User: Which surface of the target, a MoaD/ThiS family protein from Nocardia, does this minibinder cover?

Target: MHTVILPAALRVHADGIPKVQCPGSTLDDVISHLTRQYPGIGSRIISADNTIRRFVNIYVDDEDVRSLNGMSTPLQEGATIIILSAVAGG

Starting binder: SSYERDFVREMREAFREIDELEEELEAAEEDDPVAEEFRVTAENIRELFRLYLYFRENPKGGDEEDERQRRQIERVLRKLIRRFRRLRRRRRQ

The two are predicted to dock like this:
């Protein structure tokens, strides 16, 4: 199980919950599970081609996943995943 | 704690730098991609610091897990601040 930490912009799609427990071996598994739990959240994180959206940043245990394997990034047990979804221009 | 006070002071300094640069950017063209990257990075720093404060004041689950996650947030904040400062240096050149 991993902990996904959600910013305020995403919490509106997760019943206001700031942390969600998700299983998975890769980031892709975790985001798929999160989207099944909260259907509106996936389209705010990934594009239709399953890549991370431009102004979304995801950190797995302190590392930006764009510096790792992106959606294929493997997860150690008990990983913490921080999702930042800043909106450009406010 | 002395550690938390030092981190909060570090964050105050970073927010002063962010505010100063955003004031300079009000004169910049709105479609400047470097200015856009500054604004996105600044908003990420603000949002993540709000999360830091939220979790500090609203611990849930085990205390050890909450503290680990707060320290991870601190480390990510420091990475974002370094990115902000790198972007600022390049703009000033």
């Amino acid at each position: 199980m991993h902990t996904v930490i959600l910013p305020a912009a995403l919490r509106v799609h997760a019943d206001g919950i700031p942390k969600v427990q998700c299983p998975g071996s890769t980031l892709d598994d975790v985001i798929s599970h999160l989207t099944r739990q909260y259907p509106g959240i996936g389209s705010r994180i990934i594009s239709a081609d399953n890549t991370i959206r431009r102004f979304v940043n995801i950190y797995v245990d302190d590392e930006d996943v764009r510096s790792l394997n992106g959606m294929s990034t493997p997860l150690q047990e008990g990983a913490t995943i921080i999702i930042l979804s800043a909106v450009a221009g406010g | 704690s002395s550690y938390e006070r030092d981190f909060v002071r570090e964050m105050r300094e970073a927010f002063r730098e962010i505010d100063e640069l955003e004031e300079e950017l009000e004169a910049a063209e709105e479609d400047d991609p470097v200015a856009e990257e500054f604004r996105v990075t600044a908003e990420n720093i603000r949002e993540l610091f709000r999360l830091y404060l939220y979790f500090r004041e609203n611990p849930k689950g085990g205390d050890e897990e909450d503290e680990r996650q707060r320290r991870q947030i601190e480390r990510v904040l420091r990475k974002l601040i370094r990115r902000f400062r790198r972007l600022r240096r390049r703009r000033r050149q």

Expert: Binder helices 2 and 3 lie across the target's strands, covering hydrophobic I5, Y59 and L84. Around these sit the target's loop residues P7, P18, F55 and A86, and its charged K19, R54, D62 and E63. All structures and binding effects here are computed estimates, untested by experiment. Each trial mutates the template, the best design so far.

User: Describe how the variant with N to T at position 44, Y to W at 54 and Q to D at 69 binds.

Expert: It is predicted to bind more weakly than the template. T44 gains a hydrogen bond to target N57 and D69 a salt bridge to target K19, but binder Q72 loses its hydrogen bond to target T80. No single mutation can be blamed.

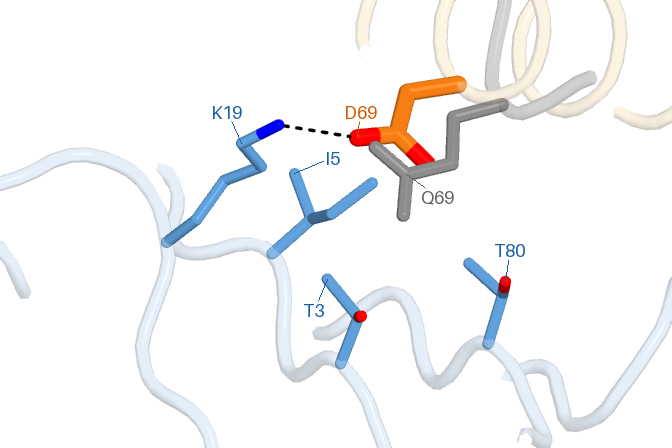
Q to D at position 69, with the old side chain gray, the new one orange, and target I5, K19 and T80 blue. Each close-up shows one of several predicted models, with close polar atoms joined by dashes; the description keeps to bonds found in a majority of the models.

User: Is binding better with E to R at position 47, D to R at 66 and I to F at 73?

Expert: No, it is predicted to be far worse. No reliable complex emerges, so the new contacts are unknown. Binder D66 pairs with target K19 in the template, and reversing its charge may cause repulsion.

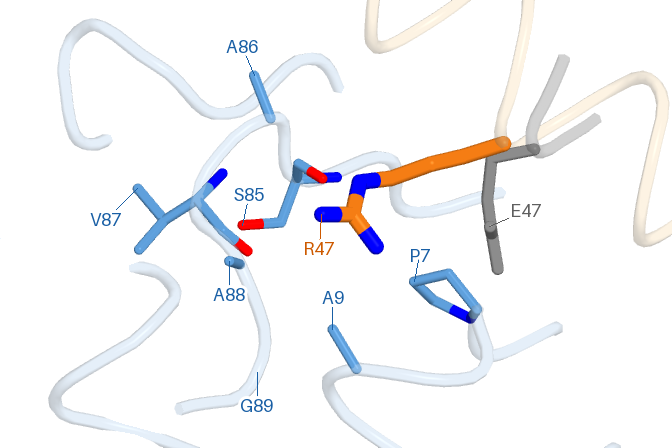
E to R at position 47, with target P7, S85 and A86.

User: Do L to P at position 48, Y to W at 54, Q to L at 72 and I to L at 73 affect binding at all?

Expert: Yes, they weaken predicted binding. P48 still touches target L84, but proline may distort helix 2. L72 rests against target D61, D62 and T80, without glutamine's hydrogen bond to T80.

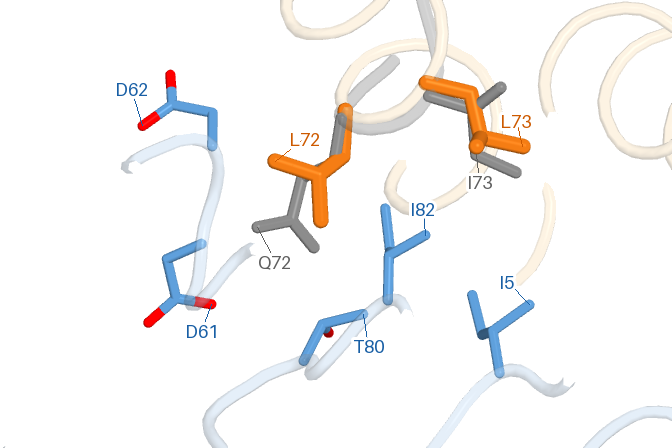
Q to L at position 72 and I to L at 73, with target D61, D62, T80 and I82.

User: Comment on whether L to W at position 48, K to H at 60, E to Q at 65 and I to L at 73 favor binding.

Expert: They strongly disfavor it in the predictions, which yield no dependable arrangement. Of the replaced residues, only L48 sits firmly against the target, at L84, and tryptophan may be too bulky there.

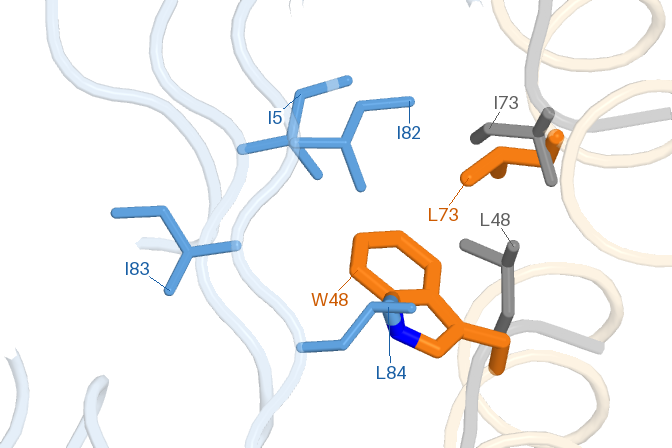
L to W at position 48 and I to L at 73, with target I5, I82 and L84.

User: Does Y to M at position 54 bring stronger binding?

Expert: Yes, stronger binding is predicted, and this becomes the template. Both side chains touch target P18 from helix 2, but flexible methionine may fit the proline ring more easily. Binder N44 also gains a hydrogen bond to target N57, while binder F55 leaves target P18.

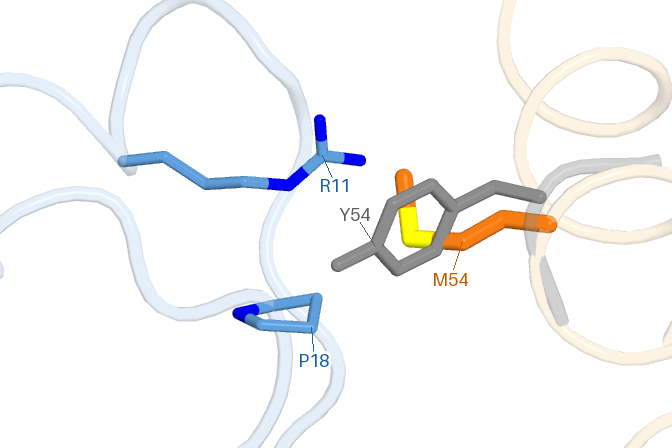
Y to M at position 54, with target R11 and P18.

User: Do M to S at position 54, D to N at 66, Q to R at 69 and Q to K at 72 make the association less stable?

Expert: Yes, far less stable in the model. S54 loses target P18, N66 loses the salt bridge to target K19, and R69 brings positive charge beside that lysine. A new salt bridge from K72 to target D61 apparently cannot compensate.

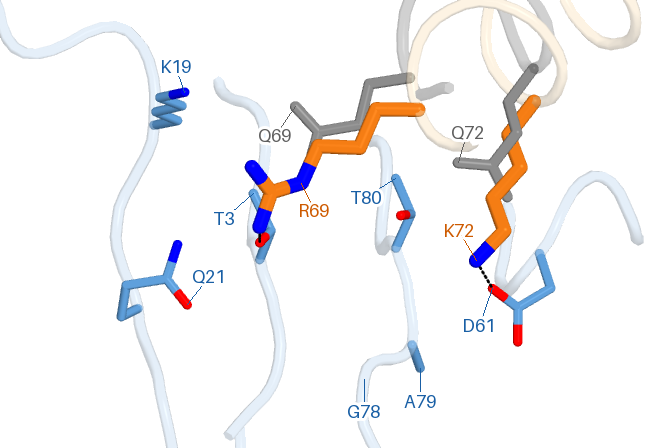
Q to K at position 72 and Q to R at 69, with target K19, D61 and T80.

User: How does the variant with E to S at position 36, F to T at 55, E to V at 65 and Q to K at 69 compare?

Expert: It is expected to bind far more weakly. The shorter S36, T55 and V65 no longer hold the target, giving up contacts that include its R54, I5 and T3, respectively. Binder D66 also loses target K19, perhaps disturbed by the positive K69.

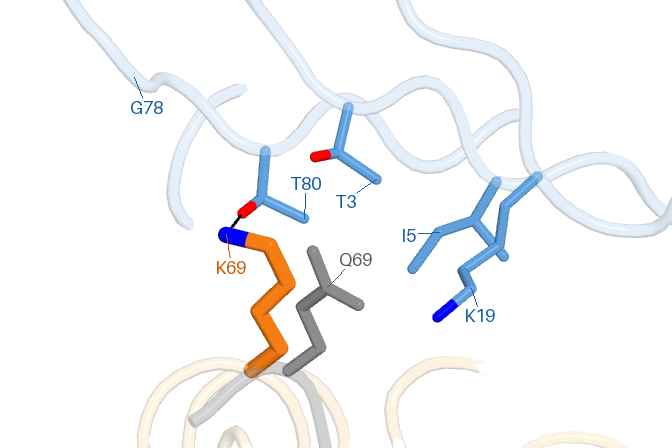
Q to K at position 69, with target T3, K19 and T80.

User: Does the binder do better with E to D at position 47?

Expert: No, predicted binding is about the same, so the template stays. The shorter acid still touches target P7, hydrogen-bonds to the backbone of target A8 and pairs with target R11, which may explain the tolerance.

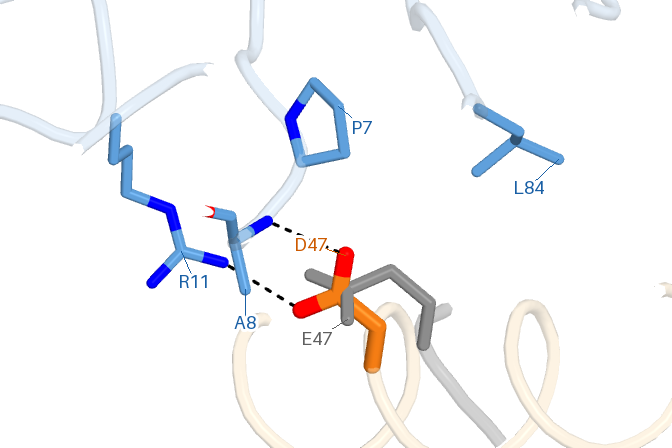
E to D at position 47, with target P7, A8 and R11.

User: Do N to R at position 44, F to L at 55 and Q to V at 72 do anything to binding?

Expert: Not really; they are predicted to be neutral and are not kept. Hydrogen bonds to target N57 and T80 disappear, and R44 approaches the like charge of target R66. New hydrogen bonds from binder E47 to target S85 and A86 may offset this.

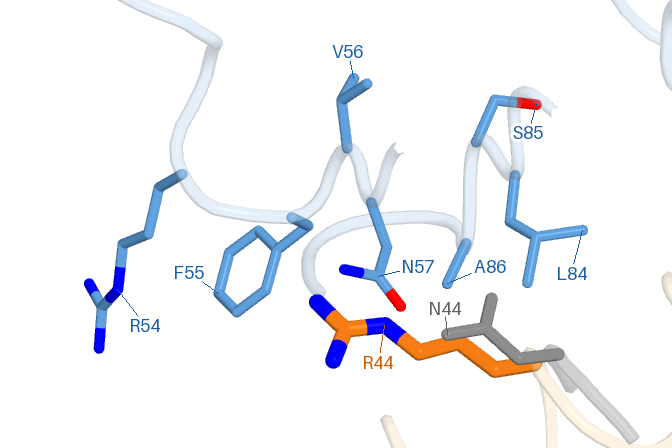
N to R at position 44, with target N57 and L84.

User: Do E to Y at position 36, E to F at 43 and L to Y at 48 favor or disfavor binding?

Expert: They heavily disfavor modeled binding. Y36 forfeits the salt bridge to target R54, and F43 loses the packing against target A86. Y48 reaches target I82 as well as L84, but its bulk and hydroxyl may suit that hydrophobic patch poorly.

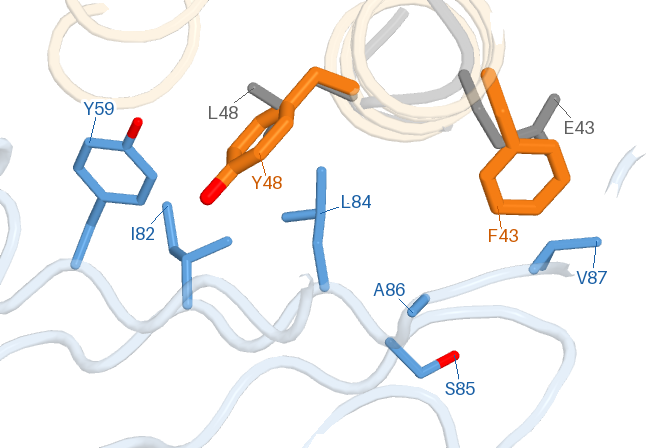
L to Y at position 48 and E to F at 43, with target I82, L84 and A86.

User: Does stronger binding result from E to L at position 36, N to F at 44, L to T at 51 and Q to V at 72?

Expert: Yes, computed binding strengthens, and all four enter the template. F44 trades the hydrogen bond to target N57 for broad packing across target N57, L84, S85 and A86. T51 leaves target I5 and hydrogen-bonds to target R11. L36 and V72 give up polar links but stay against target F55 and T80, respectively. Wider nonpolar coverage plausibly helps, though no mutation is isolated.

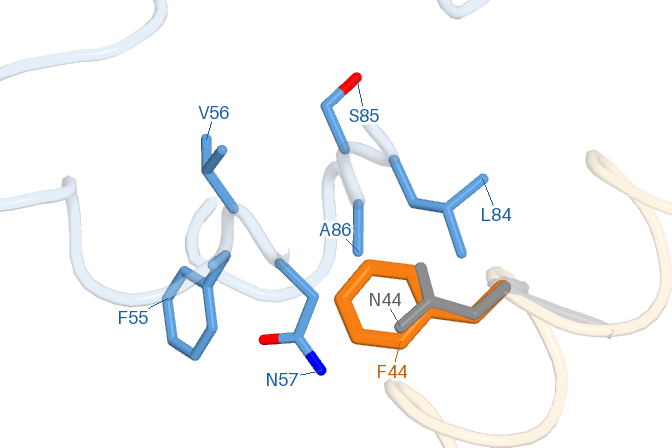
N to F at position 44, with target N57, L84, S85 and A86.

User: Do E to Y at position 43, V to Y at 72 and V to I at 76 destabilize the association?

Expert: No, predicted stability is about the same, and the template stands. Y72 and I76 keep their predecessors' partners around target D62, suggesting room for larger side chains. Y43 exchanges a hydrogen bond to the backbone of target V87 for contact with target S85.

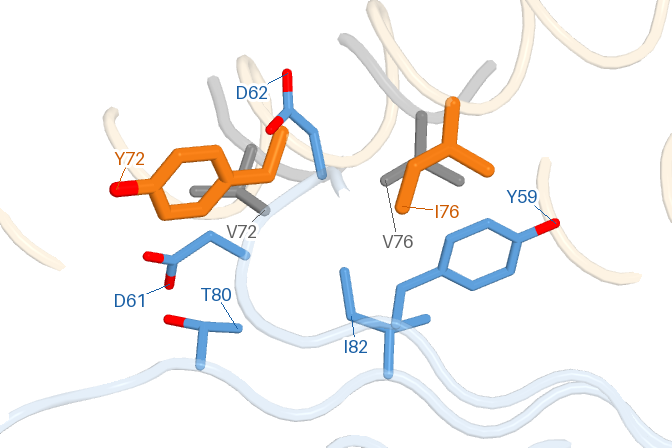
V to Y at position 72 and V to I at 76, with target Y59, D62, T80 and I82.

User: Describe binding with F to L at position 55, Q to D at 69 and I to M at 73.

Expert: It is predicted to match the template, which stays. L55 loses target I5 while M73 adds target I82, and D69 turns a hydrogen bond with target K19 into a salt bridge. These changes may balance.

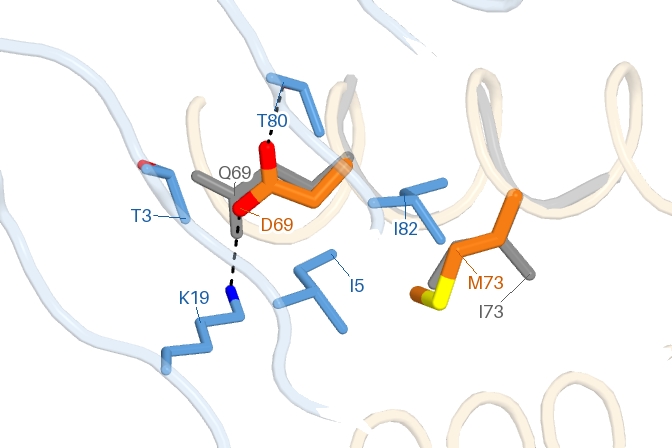
Q to D at position 69 and I to M at 73, with target I5, K19 and I82.

User: Is binding better with E to R at position 65?

Expert: No, it is about the same in the model, so the template is unchanged. Either residue only grazes target T3, probably too peripherally for charge to matter.

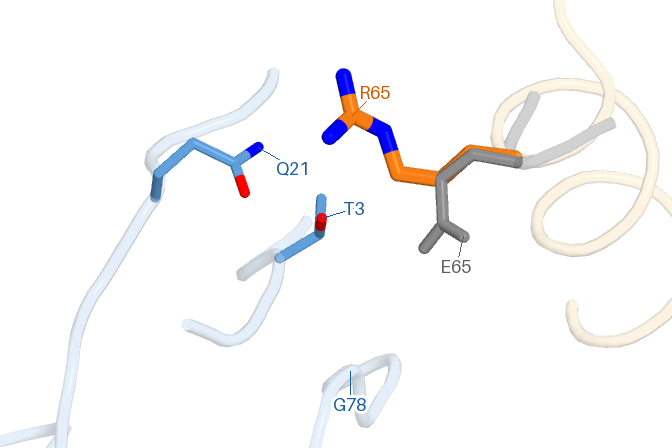
E to R at position 65, with target T3 and Q21.

User: Do E to D at position 47, E to R at 65 and R to Y at 83 change binding?

Expert: Yes, they strengthen predicted binding and join the template. D47 keeps target P7 and A8 but releases target L84 and S85, while binder L48 gains target I82. Neither R65 nor Y83 makes lasting contact, so the contacts do not clearly explain the gain. The first two mutations are neutral alone in earlier trials, but Y83 is never tested separately.

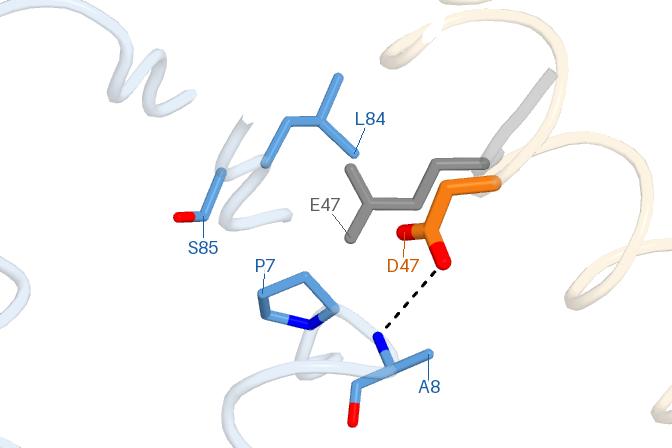
E to D at position 47, with target P7, A8, L84 and S85.

User: Comment on whether E to Q at position 43 favors or disfavors binding.

Expert: It is predicted to do neither, and E43 stays. Glutamine loses the hydrogen bond to the backbone of target A88 but keeps the one to V87 and still lies against A86, suggesting that the charge is dispensable.

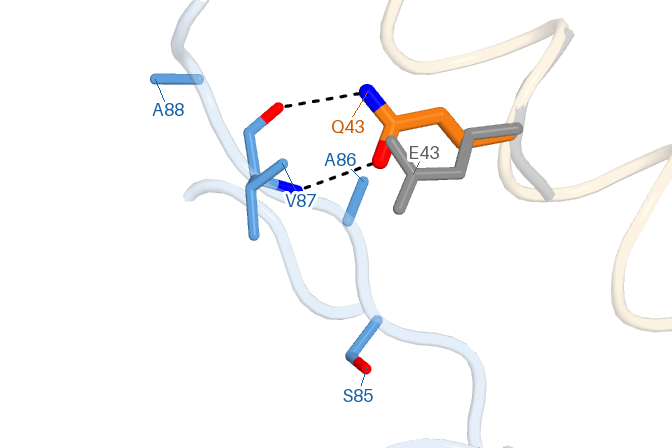
E to Q at position 43, with target A86, V87 and A88.

User: Do V to L at position 40, L to G at 48 and M to L at 54 bring stronger binding?

Expert: No, predicted binding weakens. L40 shifts from target F55 and A86 to target R54, and L54 from target P18 to R11. G48 loses nearly all the packing against target I82 and L84, and glycine may also loosen helix 2.

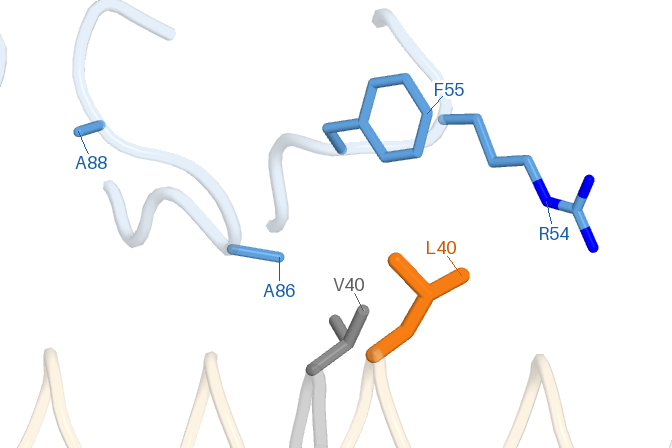
V to L at position 40, with target R54, F55 and A86.

User: Which design is best overall?

Expert: The current template, predicted to bind far better than the start: SSYERDFVREMREAFREIDELEEELEAAEEDDPVALEFRVTAEFIRDLFRTYLMFRENPKGGDERDERQRRVIERVLRKLIRYFRRLRRRRRQ

It carries E to L at position 36, N to F at 44, E to D at 47, L to T at 51, Y to M at 54, E to R at 65, Q to V at 72 and R to Y at 83.

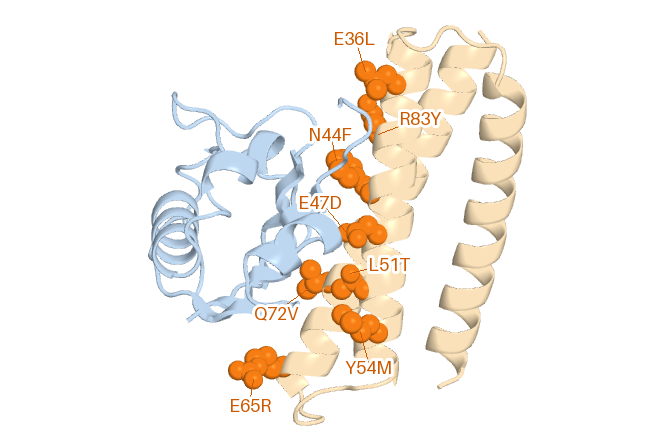
The final complex, with the target pale blue, the binder pale orange and side chains that differ from the start as orange spheres.

User: What does this target want from a binder?

Expert: On helix 2, the predictions favor hydrophobic side chains: L36 and V40 against target F55, F44 across target N57 and L84 to A86, L48 on target I82 and L84, and M54 and binder F55 on target P18. Only methionine's benefit is shown in isolation. Polar residues line this strip, with E or Q at 43 and an acid at 47 bonding to the target backbone, and T51 to target R11.

On helix 3, they favor D66 and either Q or D at 69 facing target K19, and the unmutated R75 and K79 facing the target's acidic D62 and E63 loop. Positions 72 and 76 accept valine, or the larger tyrosine and isoleucine, respectively.

They argue against positive charge near target K19, small polar residues at binder 54 and 55, and proline, glycine or large aromatics at 48, although each warning comes from combined mutations.